How can a binder grip a surface where positive charges, negative charges and nonpolar groups lie side by side? That is the problem posed here by a NIPSNAP family protein from Chloroflexota, and the binder is a nanobody. Every structure and binding effect described below is a computational prediction, not a measurement.

Target: MIYEMRTYETMPGKLQKLNDRFEHVTLGYFDKYNIRTVGFWTEDVGTNNRLVYLLEFDNLAQRDEAWAKFRADEDRIKAFDESEKDGPLVAKIYNTILKPTSYSQLK

Starting nanobody: QVQLVESGGGVVQPGRSLRLSCAASGFTLSRYWTGWYRQAPGKQRELVASITRITGKINYADSVKGRFTISRDNSKNTMYLQMNSLKPEDTAVYYCATVDTDDDELEWYWGQGTQVTVSS

The two are predicted to dock like this:
């Protein structure tokens, strides 16, 4: 298994709307395209404008195919456009592809 | 090279009109979320008008609804803001902005700004 850790820095005041979009829109499309989720977190100590989440893929090929289908889905594109009618939600994305260590419980 | 260049700012009397232009180069403007922001002295930058990436849905701040019109000319790769019935409170530096909200890199591009001053 490989893992993808994504950190979103939101535009000012947009964290709640980003969380609402994940819960009500994004997760449905993740399920549709086999983008498996490990967890979602906000920072209890840290900043007030970040969402961190961890995804699981079989390998890079499965990851690339899944994201390509997710990004090409016309209904998802329209829903995301609507969610950003008052401006974009995300200011920056940090993305890291991870391999498990031999002692990790996620392998 | 990706660039946004604003033009059309100036000093005008209340009740007059201005048309701002934002010429884009190095990318196709219509493929991105695009908008106009403004920043008045001592205030935070605020979104004034925008066009969404795919559906082309247009939105305006409440303070400018009915007075301002955003548009885009794809043949010129240029976005416009028609500002009618200008008020002193519209005085600000106006910036055009664009971002690919679906891209992992999520690069924001900003123009340098154009000053609009509404005074008698």
């Amino acid at each position: 298994m490989i893992y993808e850790m994504r950190t979103y820095e939101t535009m000012p005041g947009k964290l709640q709307k980003l969380n609402d979009r994940f819960e009500h829109v994004t997760l449905g499309y993740f399920d549709k395209y086999n983008i498996r989720t490990v967890g979602f977190w906000t920072e209890d100590v840290g900043t007030n404008n970040r969402l961190v989440y961890l995804l699981e893929f079989d390998n890079l090929a499965q990851r690339d195919e899944a994201w390509a289908k997710f990004r090409a889905d016309e209904d998802r594109i329209k829903a995301f456009d609507e969610s950003e009618k008052d401006g974009p939600l995300v200011a920056k994305i940090y993305n890291t592809i991870l391999k498990p260590t031999s002692y990790s419980q996620l392998k | 090279q990706v660039q946004l260049v604003e033009s059309g700012g100036g000093v005008v009397q209340p009740g007059r009109s201005l048309r701002l232009s934002c010429a884009a180069s190095g990318f196709t403007l219509s493929r991105y979320w695009t908008g106009w922001y403004r920043q008045a002295p001592g205030k935070q930058r605020e979104l004034v008008a925008s066009i969404t990436r795919i559906t082309g849905k247009i939105n305006y701040a409440d303070s400018v609804k009915g007075r301002f019109t955003i548009s885009r000319d794809n043949s010129k790769n240029t976005m416009y803001l028609q500002m009618n019935s200008l008020k002193p409170e519209d005085t600000a530096v106006y910036y055009c902005a664009t971002v690919d909200t679906d891209d992992d890199e999520l690069e924001w591009y900003w123009g340098q700004g154009t000053q609009v001053t509404v005074s008698s």

Numbering is sequential along each chain and follows no antibody scheme. Each variant makes a substitution in the template, meaning the best nanobody so far.

## Variant 1

Problem: Binder D104, in the CDR3 loop, forms salt bridges with target R6, R63 and R71 but lies near the like charge of target E4. Does D104→Y make the binder stick better?

Solution: Yes, predicted binding improves, and this variant becomes the template. The tyrosine rests against target W67 and R71 and has a backbone hydrogen bond with R6. Binder D100 and D102 now pair with target R71, D102 leaving target R76 to do so. The ring probably adds useful packing while neighboring acids take over charge pairing.

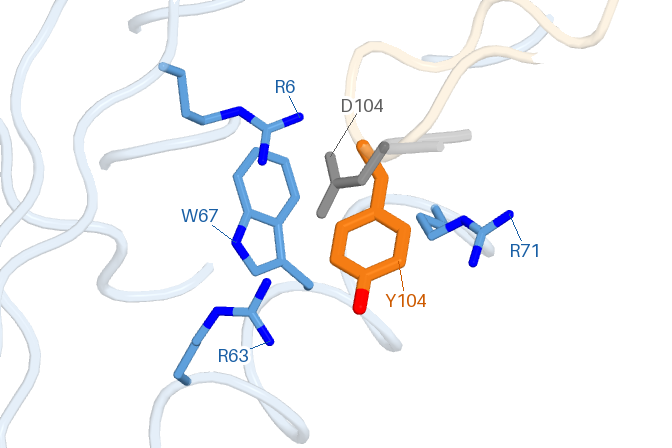
D104→Y near target R6, R63, W67 and R71 (blue), with the old side chain (gray) overlaid on the pose of the new one (orange). Only one of the repeated predictions is pictured each time, with dashes for its possible hydrogen bonds; only those that persist from model to model count as bonds in the text.

## Variant 2

Problem: Binder G56, in CDR2, has no steady contact with the target. True or false: G56→L would favor binding.

Solution: True, as modelled, and L56 joins the template. The leucine only grazes target D81, but binder T52 now hydrogen-bonds to that aspartate and leans on target K85, and framework Y37 meets target M11. The benefit may be indirect, since replacing glycine restricts a loop's shape.

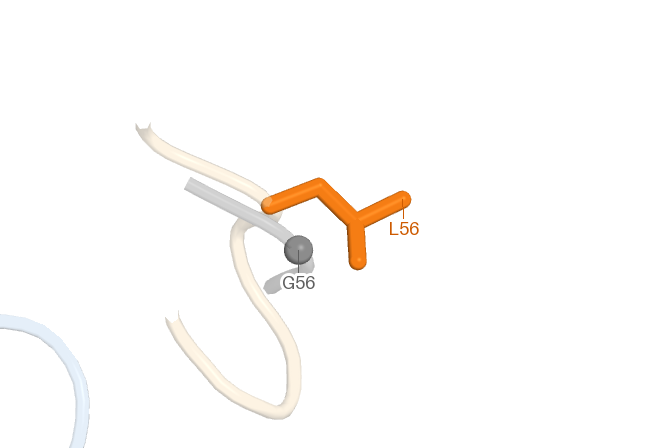
G56→L, with no target residue close enough to be drawn.

## Variant 3

Problem: Binder Y104 lies against target W67 and R71. Does Y104→K favor binding or disfavor it?

Solution: It is predicted to disfavor it, so Y104 stays. Lysine keeps the backbone bond with target R6 but loses the packing and brings a positive charge near target R63. Binder D102 also lets go of target R71. Lost packing and repulsion are plausible causes.

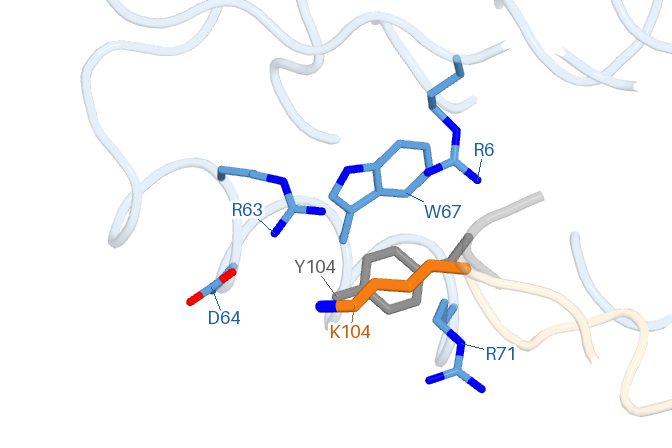
Y104→K among target R6, R63, D64, W67 and R71.

## Variant 4

Problem: Y104→V puts a small branched side chain where the ring meets target W67 and R71. Is this variant a tighter or a looser binder than the template?

Solution: Looser, by prediction, and it is set aside. Valine touches target W67, F70 and R71 and keeps the backbone bond with R6, so the contacts alone do not explain the loss. Since aspartate and lysine also trail tyrosine, the position may prefer a broad aromatic surface.

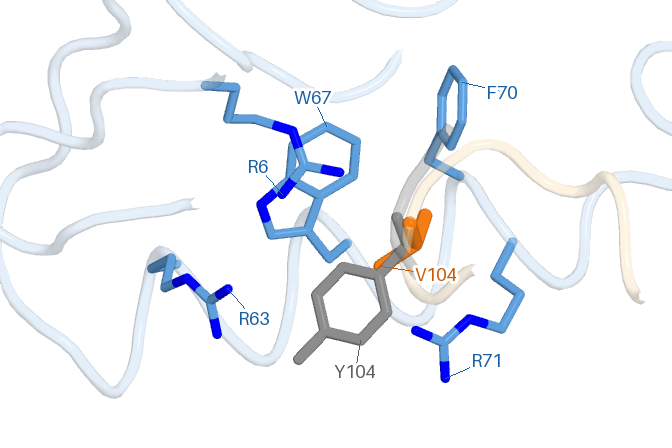
Y104→V among target R6, R63, W67, F70 and R71.

## Variant 5

Problem: Binder W33, in CDR1, covers G87 and P88 in a target loop. Is W33→F likely to harm binding?

Solution: No, it is predicted to be about neutral, and the template keeps W33. Phenylalanine covers the same residues, suggesting that a smaller ring suffices. Binder Y37 loses touch with target M11 at no evident cost.

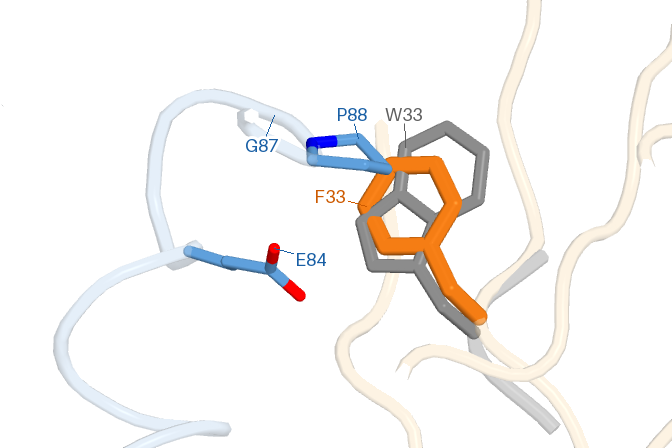
W33→F beside target E84, G87 and P88.

## Variant 6

Problem: Binder T52, in CDR2, hydrogen-bonds to target D81 and leans on K85. Say what T52→N does to the interaction.

Solution: It loosens the modelled interaction, so T52 remains. Asparagine sits against target D81 but bonds to its backbone instead. Threonine's short hydroxyl-bearing side chain may be better placed to reach the carboxylate.

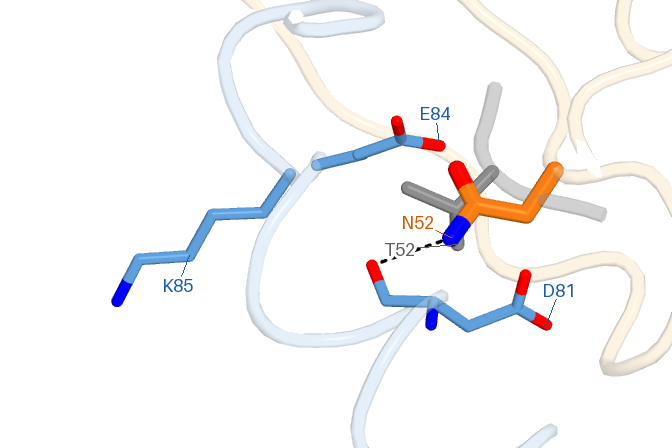
T52→N beside target D81, E84 and K85.

## Variant 7

Problem: Binder D102, in CDR3, lies against target R71 and forms a salt bridge with it. In your view, does D102→E make the binder stick better?

Solution: No, predicted binding worsens, and D102 is retained. Glutamate pairs with target R76 instead, while binder D103 loses its backbone bonds with target R6 and Y8. The charge is unchanged, so the extra length probably shifts the loop.

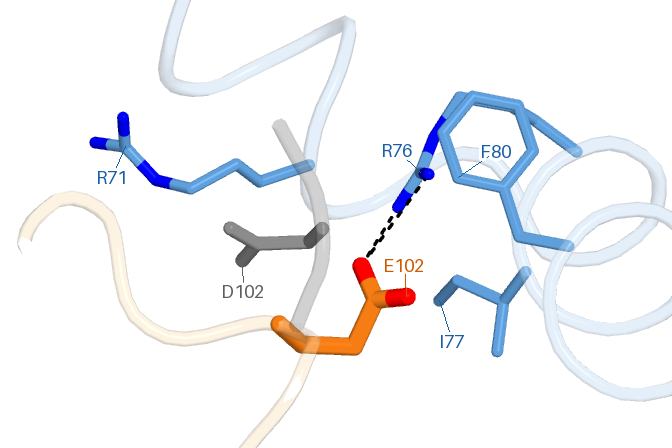
D102→E near target R71, R76, I77 and F80.

## Variant 8

Problem: Binder T101, in CDR3, only brushes target F80, E84 and V90. True or false: T101→I would favor binding.

Solution: False; it is expected to disfavor binding and is not kept. Isoleucine makes firmer contact with target E84 and P88. Binder Y37 leaves target M11, but that also happens in the neutral W33→F, so the contacts offer no clear explanation.

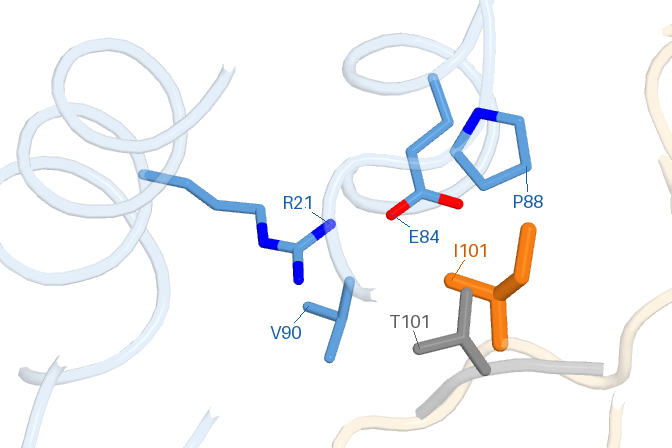
T101→I near target R21, E84, P88 and V90.

## Variant 9

Problem: T52→K replaces the binder's hydroxyl partner for target D81 with a long, positive side chain. Does it favor binding or disfavor it?

Solution: It disfavors computed binding, and the template stands. Lysine lies along target D81 and K85 and bonds to the D81 backbone, forming no salt bridge. Binder R53 loses its backbone bond with that aspartate. An opposite charge apparently cannot replace well-placed hydrogen bonds here.

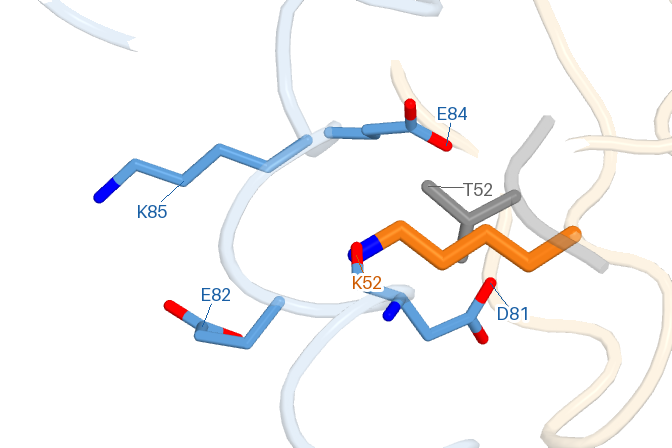
T52→K beside target D81, E82, E84 and K85.

## Variant 10

Problem: Binder D102 holds target R71 through both charge and packing. Is the D102→P variant a tighter or a looser binder than the template?

Solution: Far looser, by prediction, and it is dropped. Proline makes only glancing contact with target R71 and R76. As with glutamate, the R71 salt bridge is gone; the lack of any replacement, together with a constrained backbone, may explain the larger loss.

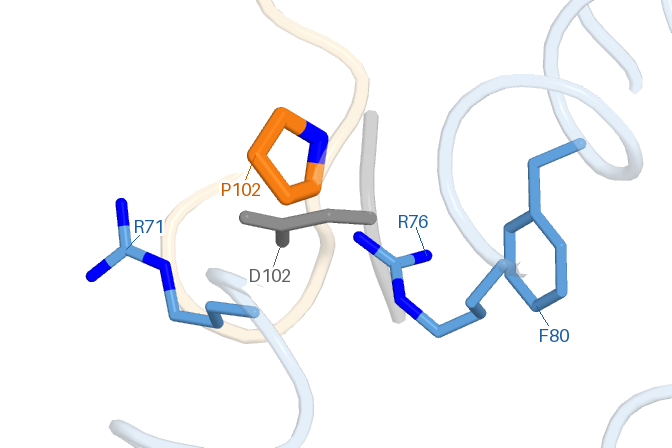
D102→P near target R71, R76 and F80.

## Variant 11

Problem: Binder T52 engages target D81 and K85. Is T52→D likely to harm binding?

Solution: Yes, the predicted harm is large, so threonine stays. Aspartate scarcely reaches target D81, E84 and K85. Binder R53 and T55 lose hydrogen bonds with target D81, and binder K57 loses its salt bridge with target E82. Repulsion from this acidic helix probably disturbs the whole loop.

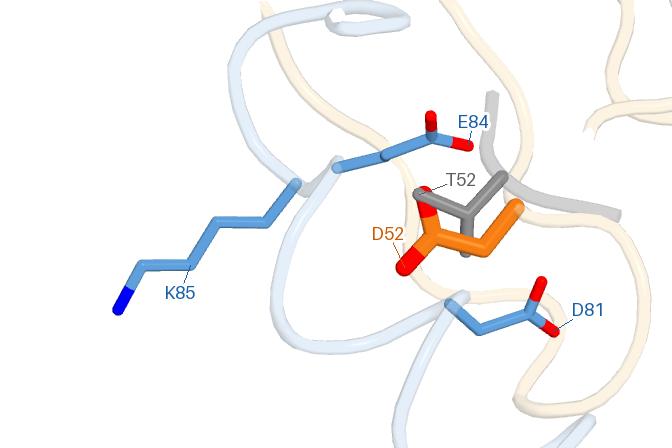
T52→D beside target D81, E84 and K85.

## Variant 12

Problem: Binder T55, in CDR2, hydrogen-bonds to target D81 through both backbone and side chain. Say what T55→H does to the interaction.

Solution: It is predicted to loosen it, and T55 is retained. Histidine rests on target K78 and gives up the bonds with D81. The ring may fit poorly where the loop wraps the carboxylate.

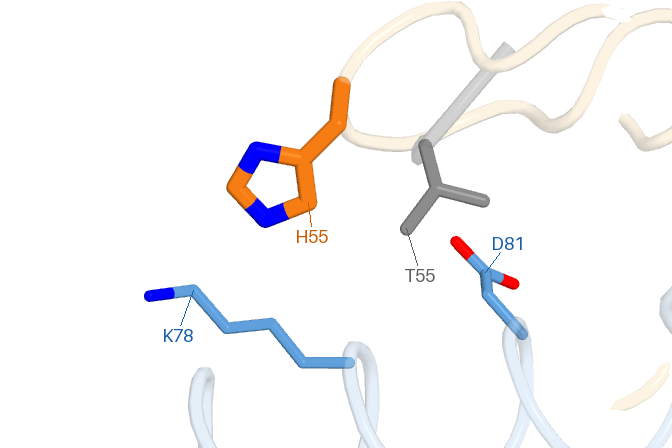
T55→H beside target K78 and D81.

## Variant 13

Problem: Binder W108, in CDR3, nestles against target M11, P88 and A91 and hydrogen-bonds to the backbone of V90 and A91. Would you expect W108→L to make the binder stick better?

Solution: No, predicted binding is far worse, and W108 stays. The variant cannot be placed reliably on the target, so its contacts are unknown. Leucine lacks both the broad ring and the NH donor of tryptophan, and either could matter.

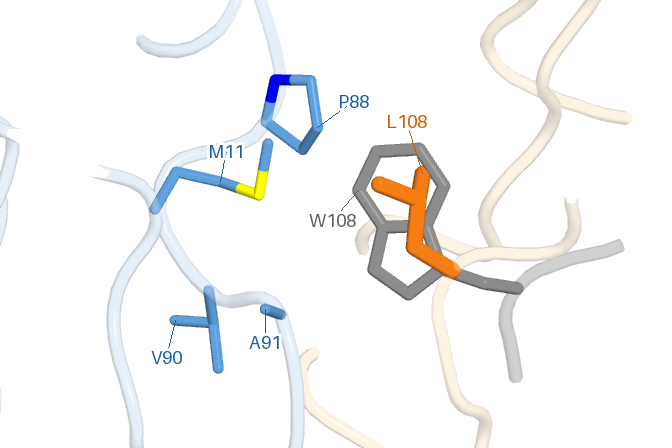
W108→L with target M11, P88, V90 and A91.

## Variant 14

Problem: T52→I keeps threonine's branching but removes the hydroxyl that bonds to target D81. True or false: it would favor binding.

Solution: False; modelled binding weakens, and the template is unchanged. Isoleucine touches target D81 and K85 without a hydrogen bond. Binder R53 loses its backbone bond with target D81, and binder I54 its packing against target I77 and D81. Every replacement tried at position 52 fares worse, suggesting that the small hydroxyl group organizes this loop.

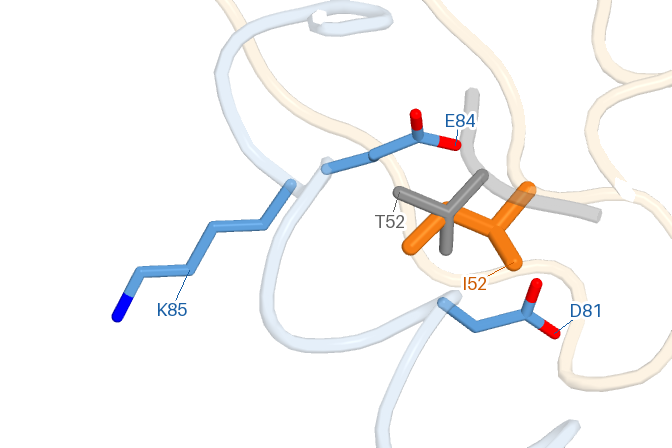
T52→I beside target D81, E84 and K85.

## Variant 15

Problem: Binder D103, in CDR3, has backbone bonds with target R6 and Y8, presses against Y8, F70 and F80, and forms a salt bridge with R21. Does D103→G favor binding or disfavor it?

Solution: It strongly favors predicted binding, and this variant becomes the template. Glycine merely skims target Y8, F70, R76 and F80, but hydrogen bonds appear from binder W33, D102 and Y104 to target E84, R76 and E4, respectively. Burying a carboxylate among aromatic rings may cost more than its contacts repay, and glycine may also let the loop settle.

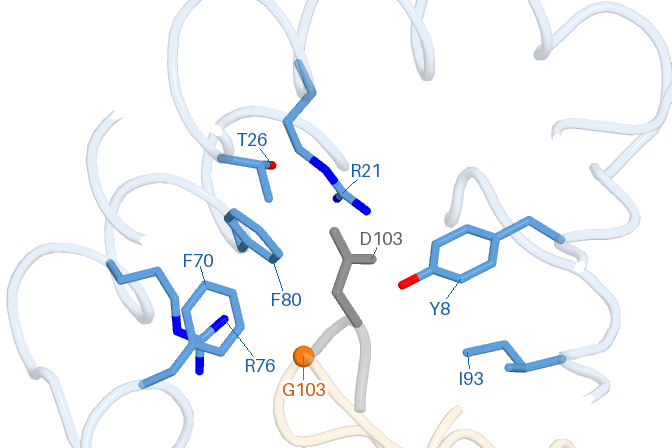
D103→G near target Y8, R21, F70, R76 and F80.

## Variant 16

Problem: Binder T55 still bonds to target D81 through backbone and side chain. Is the T55→Q variant a tighter or a looser binder than the template?

Solution: Neither; predicted affinity roughly matches, and T55 stays. Glutamine keeps the backbone bond with target D81 and reaches the backbone of K78. Histidine loses that D81 bond, so preserving it may be what counts.

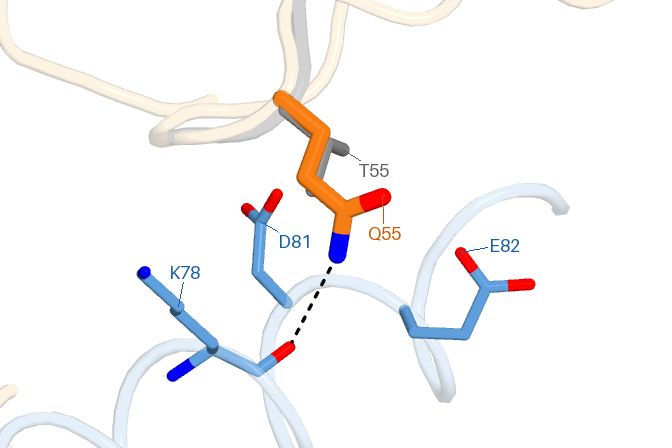
T55→Q beside target K78, D81 and E82.

## Variant 17

Problem: Binder I54, in CDR2, touches target I77 and D81 and has a backbone bond with D81. Is I54→V likely to harm binding?

Solution: No, it is computed to be about neutral, and I54 remains. Valine loses target I77 but keeps its packing and backbone bond with D81, so the I77 contact seems dispensable.

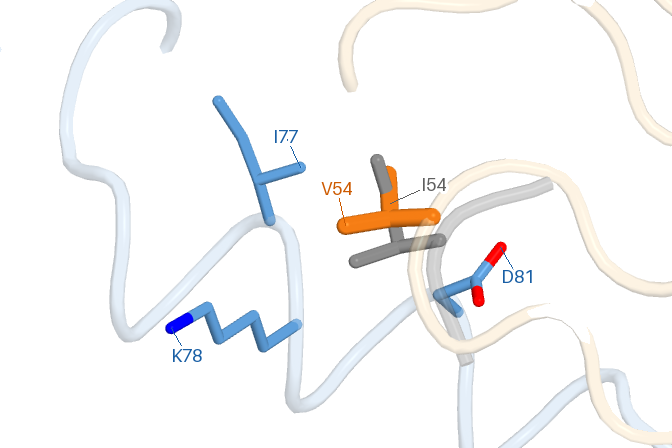
I54→V beside target I77, K78 and D81.

## What this target wants

The best design carries G56→L + D103→G + D104→Y. It is predicted to bind far better than the starting nanobody, and its interface is modelled with confidence.

Final nanobody: QVQLVESGGGVVQPGRSLRLSCAASGFTLSRYWTGWYRQAPGKQRELVASITRITLKINYADSVKGRFTISRDNSKNTMYLQMNSLKPEDTAVYYCATVDTDGYELEWYWGQGTQVTVSS

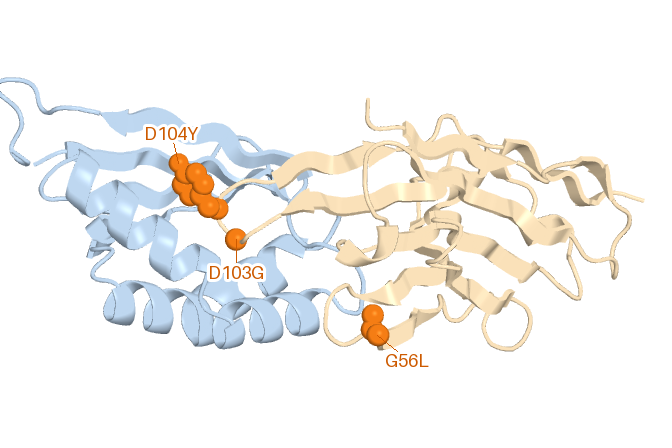
The final complex, with the target pale blue, the binder pale orange and the side chains that differ from the start as orange spheres.

In the binder's CDR3, the predictions favor tyrosine at 104 against target W67 and R71, glycine at 103 beside the target's aromatic cluster, and aspartate at 102 paired with target R71. They also favor tryptophan at 108 against target M11, P88 and A91.

In CDR2, they favor hydrogen bonds around target D81, supplied by threonine at 52 and the backbone of positions 53 to 55, with leucine rather than glycine at 56. Valine at 54 and glutamine at 55 are tolerated, and in CDR1 either tryptophan or phenylalanine at 33 can cover target G87 and P88.

The predictions weigh most heavily against aspartate at binder position 52, proline at 102 and leucine at 108. They also disfavor asparagine, lysine or isoleucine at 52, histidine at 55, isoleucine at 101, glutamate at 102, and lysine or valine in place of the ring at 104.